User: The target is a bacterial DUF6573 family protein.

Target sequence: MQQPEHPNNLFGEPIHVYARAQAIADGNLIDVSDTAREAGFHIPVALTAAAWSDCVAWSNEDSQRQVQQDEAGRLWDVLWMASLAARRAPGAETVLFSLYRVPRGGRAVRPRRTTLRLIVGPGDDAAPVITILTPYED

Starting minibinder: MTLMQRIVAEELEKHKDVFEGFDLQDVFKNAVPSIRRNVDPDDPDDVRDHVQVVKDNVLGKNQ

Here is the predicted structure of the unmutated complex.
């Protein structure tokens, strides 16, 4: 058992700790570390489900309804743009970055600019990890 | 080079001071496929708008 102990609040009840590994297992984070390594990241990287849904997710049905896109290309756009912002602010714990992507849903075929946030924080083993999320997520 | 690629190369060279510390050839090689996914190649202003996003990320000017 390598995870932190469950601390108790002032009333003796356990304070629940939600591990990053559990968030990935639950689908609340999507691990993209392999692609991120190709973009120049040297620590684990994950997207929140919200960021994935907004900027990456794209099915064959979406291509038929809207315009031809693919998830690999959309993910690369996110990670490459993130890498540029991270390189310019190497000590920052939080960084904003922007990209164009075609919004998923409806009949949209033109790209729209959007902003995401990159946060550097401790992973489950205290080593640094990166989470990419929408700017209004916790 | 296609028209889109020429515009990208011109924008990167024109603003090479922005990319100090970056390899411009590497930026070009990564920017072109990204722009191709999202740009009408017949609209130079769309191409320049996408290059502006690249510049904004490097400069820390994100909106």
């Amino acid at each position: 058992m390598q995870q932190p102990e469950h601390p108790n609040n002032l009333f003796g009840e356990p304070i629940h700790v939600y591990a990053r590994a559990q968030a990935i297992a639950d689908g609340n984070l999507i691990d993209v570390s392999d692609t991120a390594r190709e973009a120049g990241f040297h620590i684990p990287v994950a997207l929140t489900a919200a960021a994935w849904s907004d900027c990456v997710a794209w099915s064959n049905e979406d291509s038929q309804r809207q315009v031809q896109q693919d998830e690999a290309g959309r993910l690369w756009d996110v990670l490459w743009m993130a890498s540029l912002a991270a390189r310019r602010a190497p000590g920052a714990e939080t960084v904003l970055f922007s990209l164009y992507r075609v919004p998923r849903g409806g009949r949209a075929v033109r790209p729209r600019r959007t902003t995401l946030r990159l946060i550097v924080g401790p992973g489950d083993d205290a080593a640094p990890v990166i989470t990419i999320l929408t700017p209004y997520e916790d | 080079m296609t028209l889109m690629q020429r515009i990208v190369a011109e924008e990167l060279e024109k603003h090479k001071d922005v990319f100090e510390g970056f390899d411009l050839q590497d930026v070009f090689k990564n920017a072109v496929p990204s722009i191709r996914r999202n740009v009408d190649p017949d609209d130079p202003d769309d191409v320049r708008d996408h290059v502006q996003v690249v510049k904004d990320n490097v400069l820390g000017k994100n909106q």

Reply: All structures and binding changes discussed here are computed predictions, not laboratory measurements.

User: With binder glycine 21 to serine and asparagine 38 to glutamine, does the first candidate hold onto the target as well as before?

Reply: No, it is predicted to hold on far less well. Gly21 makes a backbone hydrogen bond to target Arg87, while Asn38 hydrogen-bonds to target Asp77 and rests against Tyr100 and Pro111. Neither replacement keeps a steady contact. Serine may restrict the loop and glutamine may be too long, but their effects cannot be separated. The starting design remains the parent sequence.

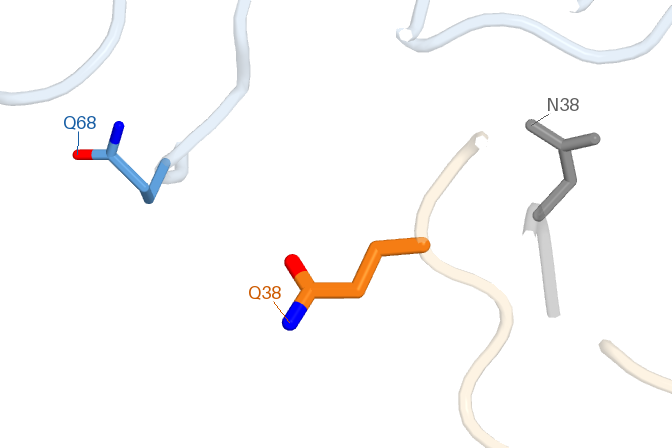
Asparagine 38 to glutamine near target Gln68, with the old binder overlaid on the new pose, the old side chain gray, the new one orange and the target blue. Dashes in these pictures mark polar contacts in a single prediction; only those that persist from model to model count as bonds in the text.

User: Briefly, what do histidine 50 to leucine and valine 58 to tryptophan do to binding?

Reply: They greatly impair predicted binding. In the parent's third helix, His50 lies against target Tyr100 and Val58 against target Leu84. The candidate cannot be placed reliably on the target, so there are no new contacts to explain the loss.

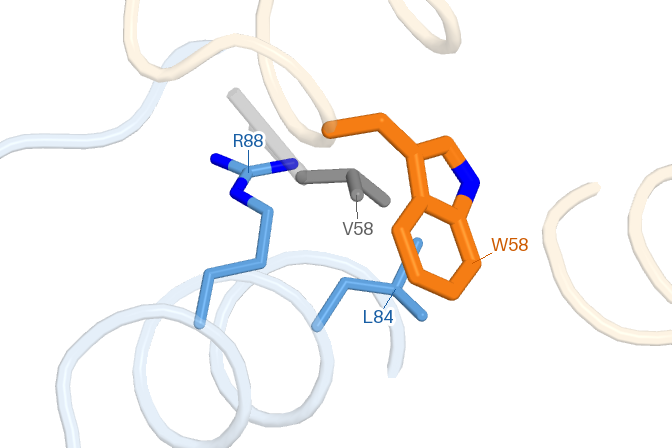
Valine 58 to tryptophan, with target Leu84 and Arg88.

User: Sort asparagine 30 to proline into one of three bins: stronger binder, weaker binder or no change.

Reply: A much weaker binder, by prediction. Asn30 sits against target Trp80, whereas proline only grazes target Trp76. Binder Asp26 and Lys29 pick up contacts with Trp80, but Val27 and Ala31 lose theirs, and Ser34 loses its hydrogen bond to target Asp77. Proline lacks a backbone amide hydrogen and probably distorts the second helix.

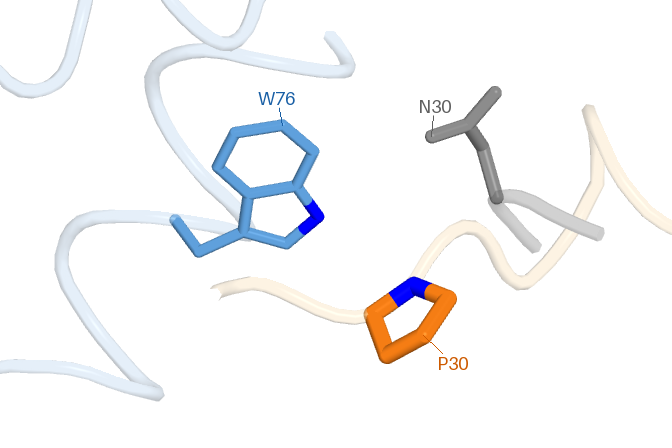
Asparagine 30 to proline beside target Trp76, with the old binder overlaid on the new pose.

User: Is aspartate 46 to alanine a gain-of-affinity mutation?

Reply: Yes, predicted affinity improves. Asp46, in the third helix, forms a salt bridge with target Arg110, while alanine has no lasting partner. The contacts do not explain the gain, though an exposed salt bridge can be worth little against water. Ala46 joins the parent sequence.

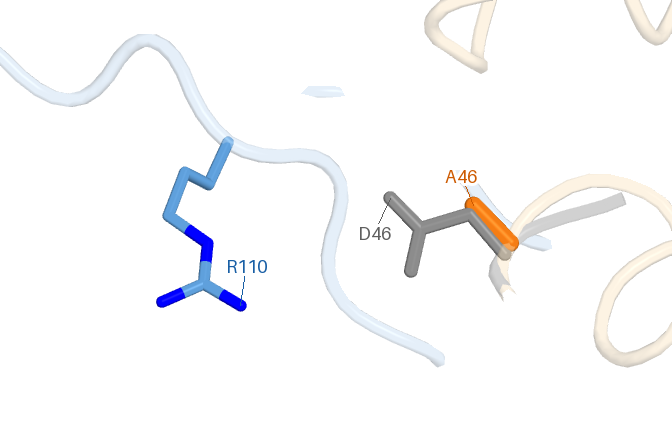
Aspartate 46 to alanine, with target Arg110.

User: Glutamate 20 to alanine: keep or toss, binding-wise?

Reply: Either, since computed binding is about the same. In the current parent sequence this loop glutamate has no stable contact with the target, and alanine makes none either. Glu20 stays.

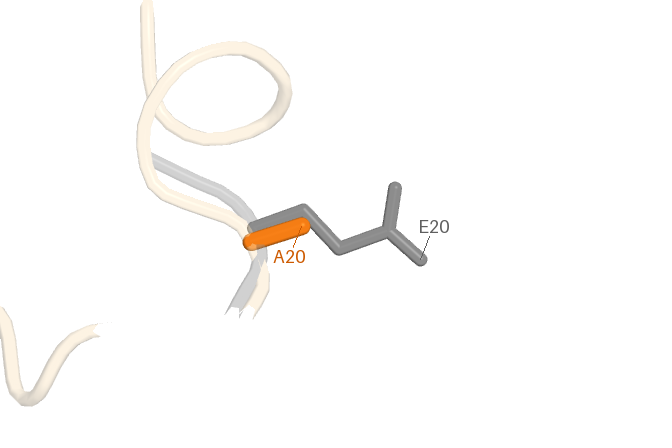
Glutamate 20 to alanine, with no target residue near enough to draw.

User: Does a candidate with serine 34 to tyrosine and aspartate 56 to asparagine hold on as well as the parent sequence?

Reply: No, its modelled hold is weaker. Ser34 hydrogen-bonds to target Asp77; tyrosine instead lies across target Asp77, Met81 and Tyr100 and bonds to the Tyr100 backbone. Asn56 gives up the salt bridge to target Arg113, and binder Val53 also loses touch with that arginine and target Ser98. The added bulk, the missing charge or both could be responsible.

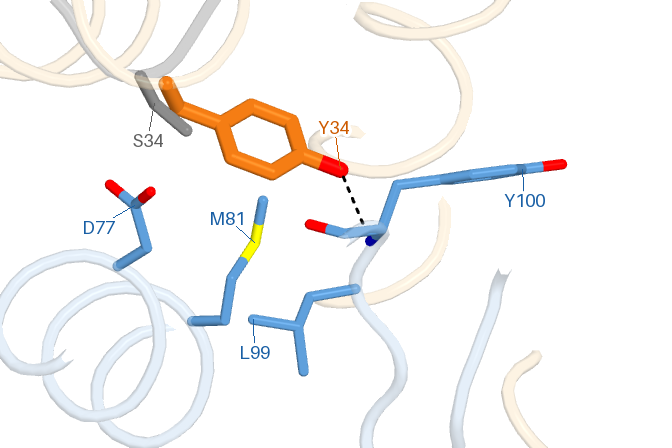
Serine 34 to tyrosine among target Asp77, Met81, Leu99 and Tyr100.

User: In brief, asparagine 30 to histidine and binding?

Reply: It is predicted to impair it. Histidine keeps the contact with target Trp80 and adds Trp76, and binder Asp49 gains a hydrogen bond to target Tyr100. However, binder Arg37 loses its backbone bond to target Gln69, and binder His50 leaves Tyr100. Fitting the ring may unsettle other parts of the interface.

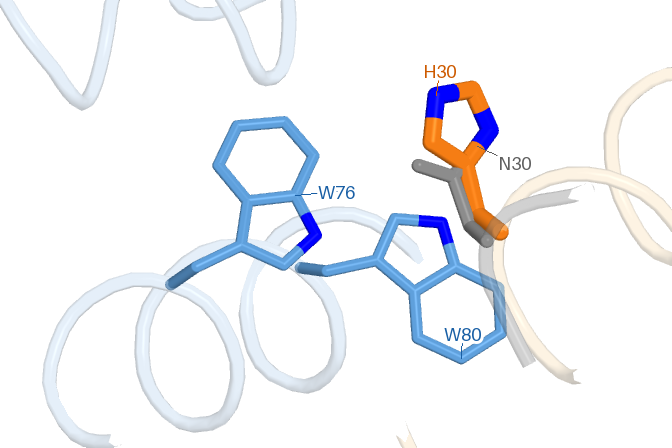
Asparagine 30 to histidine, with target Trp76 and Trp80.

User: Where does alanine 31 to asparagine fall: stronger, weaker or unchanged?

Reply: Weaker, in the prediction. Both residues touch target Trp80 from the second helix, but with asparagine, binder Val27 loses its contact with that ring. A small nonpolar side chain seems to suit this spot better than a larger polar one.

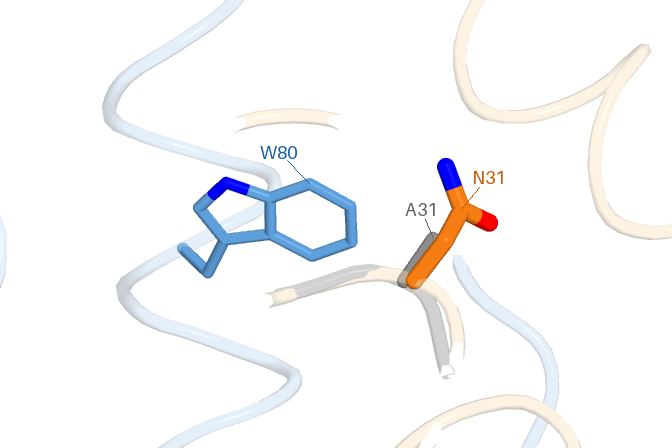
Alanine 31 to asparagine, with target Trp80.

User: Do aspartate 49 to serine and asparagine 62 to methionine together gain affinity?

Reply: No, they sharply reduce predicted affinity. Asp49 only brushes target Tyr100, but Asn62, in the binder's tail, nestles against target Leu96 and Phe97 and hydrogen-bonds to Ser98. Neither new residue holds a contact, and the binder shifts, losing the bonds from its Arg37 to target Gln69 and Gly73. Asn62 has more to lose, but neither mutation appears alone.

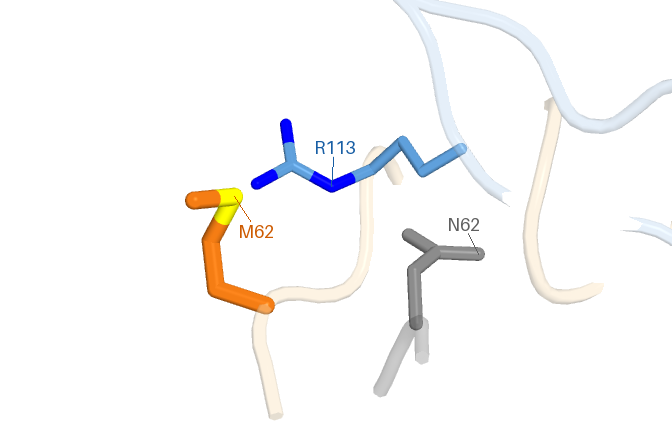
Asparagine 62 to methionine near target Arg113, with the old binder overlaid on the new pose.

User: Leucine 3 to arginine with histidine 50 to phenylalanine: keep or toss?

Reply: Keep; modelled binding improves. Position 3, in the first helix, has no steady partner on the target before or after. Position 50 moves from target Tyr100 to Trp80 and Met81, while binder Val27 leaves Trp80. Phenylalanine's nonpolar ring plausibly suits that hydrophobic patch, although a contribution from Arg3 cannot be excluded. Both mutations enter the parent sequence.

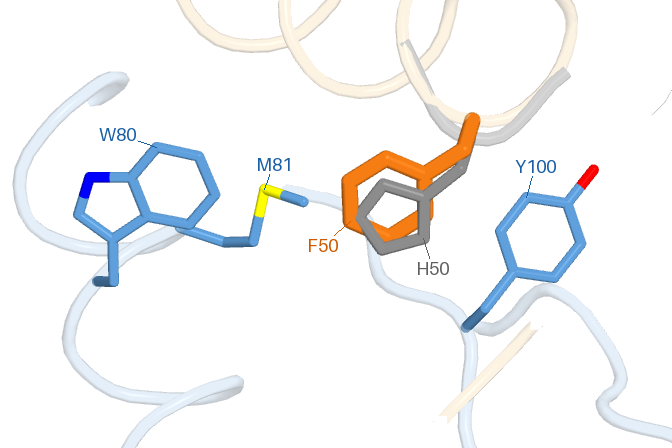
Histidine 50 to phenylalanine, with target Trp80, Met81 and Tyr100.

User: With asparagine 38 to serine and alanine 46 to aspartate, does the binder hold on as well as before?

Reply: No, it is expected to hold on less well. The shorter serine loses Asn38's hydrogen bond to target Asp77 and only skims Asp77, Tyr100 and Pro111. Asp46 restores the salt bridge to target Arg110, but undoes an earlier favorable mutation, so both changes may contribute.

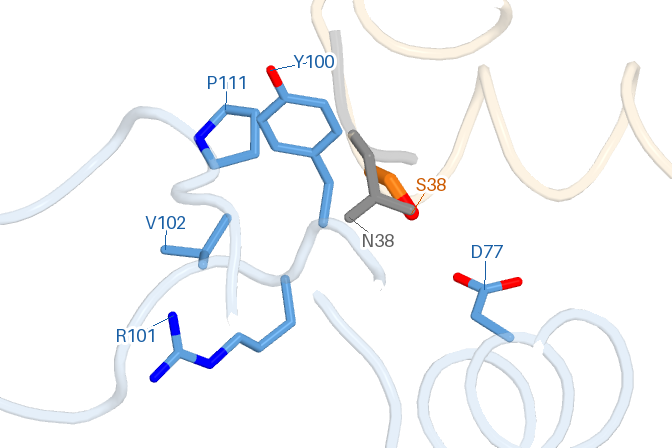
Asparagine 38 to serine, with target Asp77, Tyr100 and Pro111 among its neighbors.

User: Briefly, how does valine 39 to alanine affect binding?

Reply: It improves predicted binding. Both side chains, in the loop after the second helix, make only glancing contact with target Pro111, so the contacts offer no explanation. Ala39 is carried into the parent sequence.

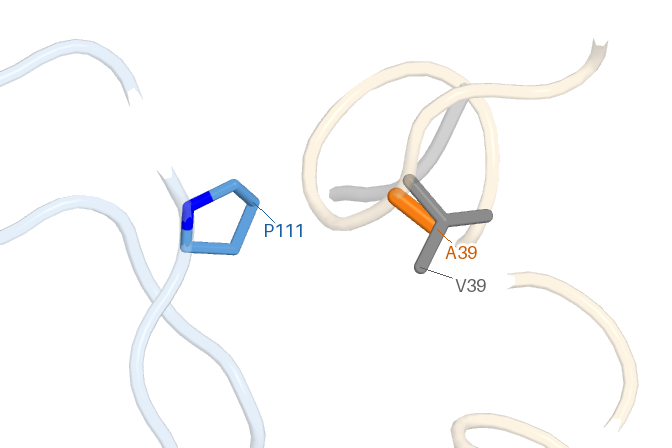
Valine 39 to alanine, with target Pro111.

User: Which bin takes phenylalanine 22 to methionine: stronger, weaker or no change?

Reply: No real change in computed binding. Phe22 reaches from a loop to target Leu84, Arg87 and Arg88, and methionine retains only Arg87. Binder Val18 and Val58 also lose Arg88, while binder Asn62 trades a hydrogen bond to target Arg113 for one to the Leu96 backbone. The contacts do not show why these losses cost so little. The parent sequence keeps Phe22.

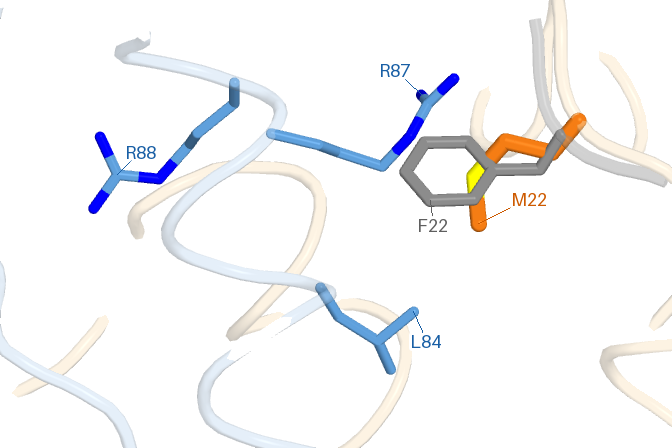
Phenylalanine 22 to methionine, with target Leu84, Arg87 and Arg88.

User: Is phenylalanine 22 to leucine plus asparagine 57 to valine a gain in affinity?

Reply: No, predicted affinity falls steeply. Leu22 keeps only target Arg87. Val57, in the third helix, touches target Met81, Leu84, Ala85 and Ser98, but lacks Asn57's contact with Phe97 and its hydrogen bond to the Ser98 backbone. Since methionine at 22 tolerates similar losses, suspicion falls on position 57, though this candidate does not isolate it.

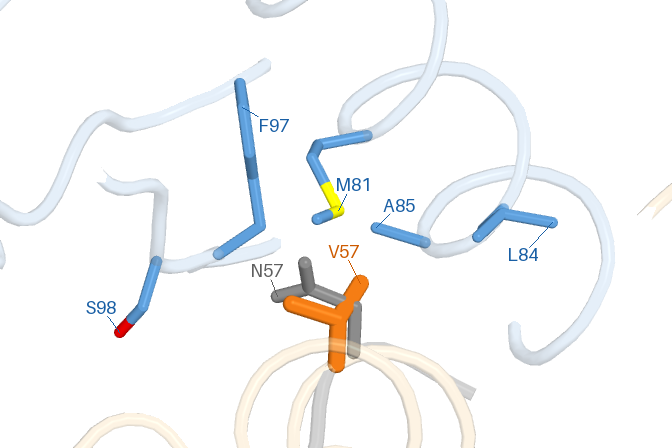
Asparagine 57 to valine among target Met81, Leu84, Ala85, Phe97 and Ser98.

User: Keep or toss valine 58 to proline with glutamine 63 to asparagine?

Reply: Toss; computed binding is far worse. Val58 touches target Leu84 and Arg88, while proline meets Ala85, Arg88 and Val95, and binder Phe50 loses target Met81. The shorter Asn63 also drops Gln63's contact with target Leu96 and the hydrogen bond to its backbone. A distorted third helix and a loosened tail could both matter.

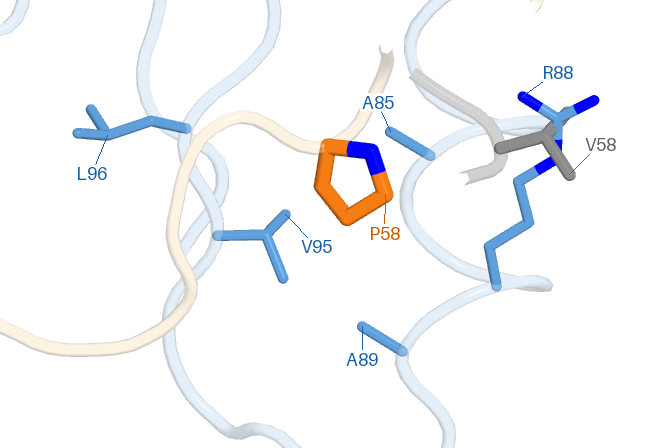
Valine 58 to proline near target Ala85, Arg88 and Val95, with the old binder overlaid on the new pose.

User: Does lysine 29 to aspartate with valine 58 to proline hold the target as well as the parent sequence does?

Reply: No, the predicted hold is weaker. Neither residue at 29 engages the target steadily. Pro58 again leaves target Leu84 for Ala85 and Val95. Binder Val54 and Lys55 gain backbone bonds to target Arg88, but binder Ala31 loses target Trp80 and binder Phe50 loses target Met81. Proline is the likely cause, as both candidates carrying it do worse, though it never appears alone.

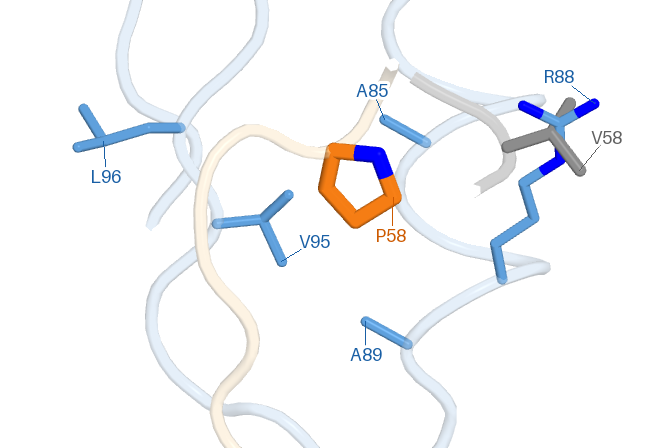
Valine 58 to proline in the Asp29 candidate, near target Ala85, Arg88 and Val95, with the old binder overlaid on the new pose.

User: Which design comes out best overall?

Reply: The one combining leucine 3 to arginine, valine 39 to alanine, aspartate 46 to alanine and histidine 50 to phenylalanine. It is predicted to bind far better than the start, with a confidently modelled interface.

Final sequence: MTRMQRIVAEELEKHKDVFEGFDLQDVFKNAVPSIRRNADPDDPDAVRDFVQVVKDNVLGKNQ

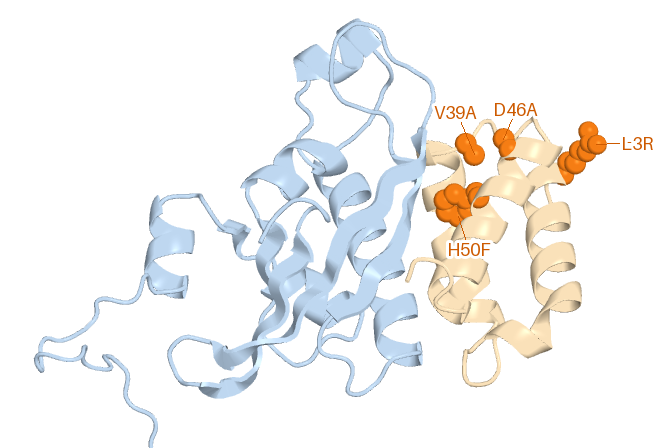
The final complex, with the target pale blue, the binder pale orange and the side chains that differ from the start as orange spheres.

User: What does this target want from a binder?

Reply: The predictions favor nonpolar cover for the target's helical patch of Trp80, Met81 and Leu84, supplied by a small Ala31, an aromatic Phe50 and valines at 53, 54 and 58. Binder Phe22 lies at the edge, where methionine serves about as well, and nearby backbone groups bond to target Arg87 and Arg88.

Around that patch, they favor polar side chains of the existing lengths. Binder Ser34, Arg37 and Asn38 converge on target Asp77, binder Asn30 meets target Trp76 and Trp80, and binder Asp56 pairs with target Arg113. Binder Asn57, Asn62 and Gln63 hydrogen-bond along the target strand from Leu96 to Ser98. Alanine is preferred to the original residues at the peripheral positions 39 and 46.

The predictions argue against proline or histidine at 30, asparagine at 31 and restoring the salt bridge from 46. Less certainly, because these mutations come in pairs, they disfavor proline at 58 and replacing the asparagines at 38, 57 and 62.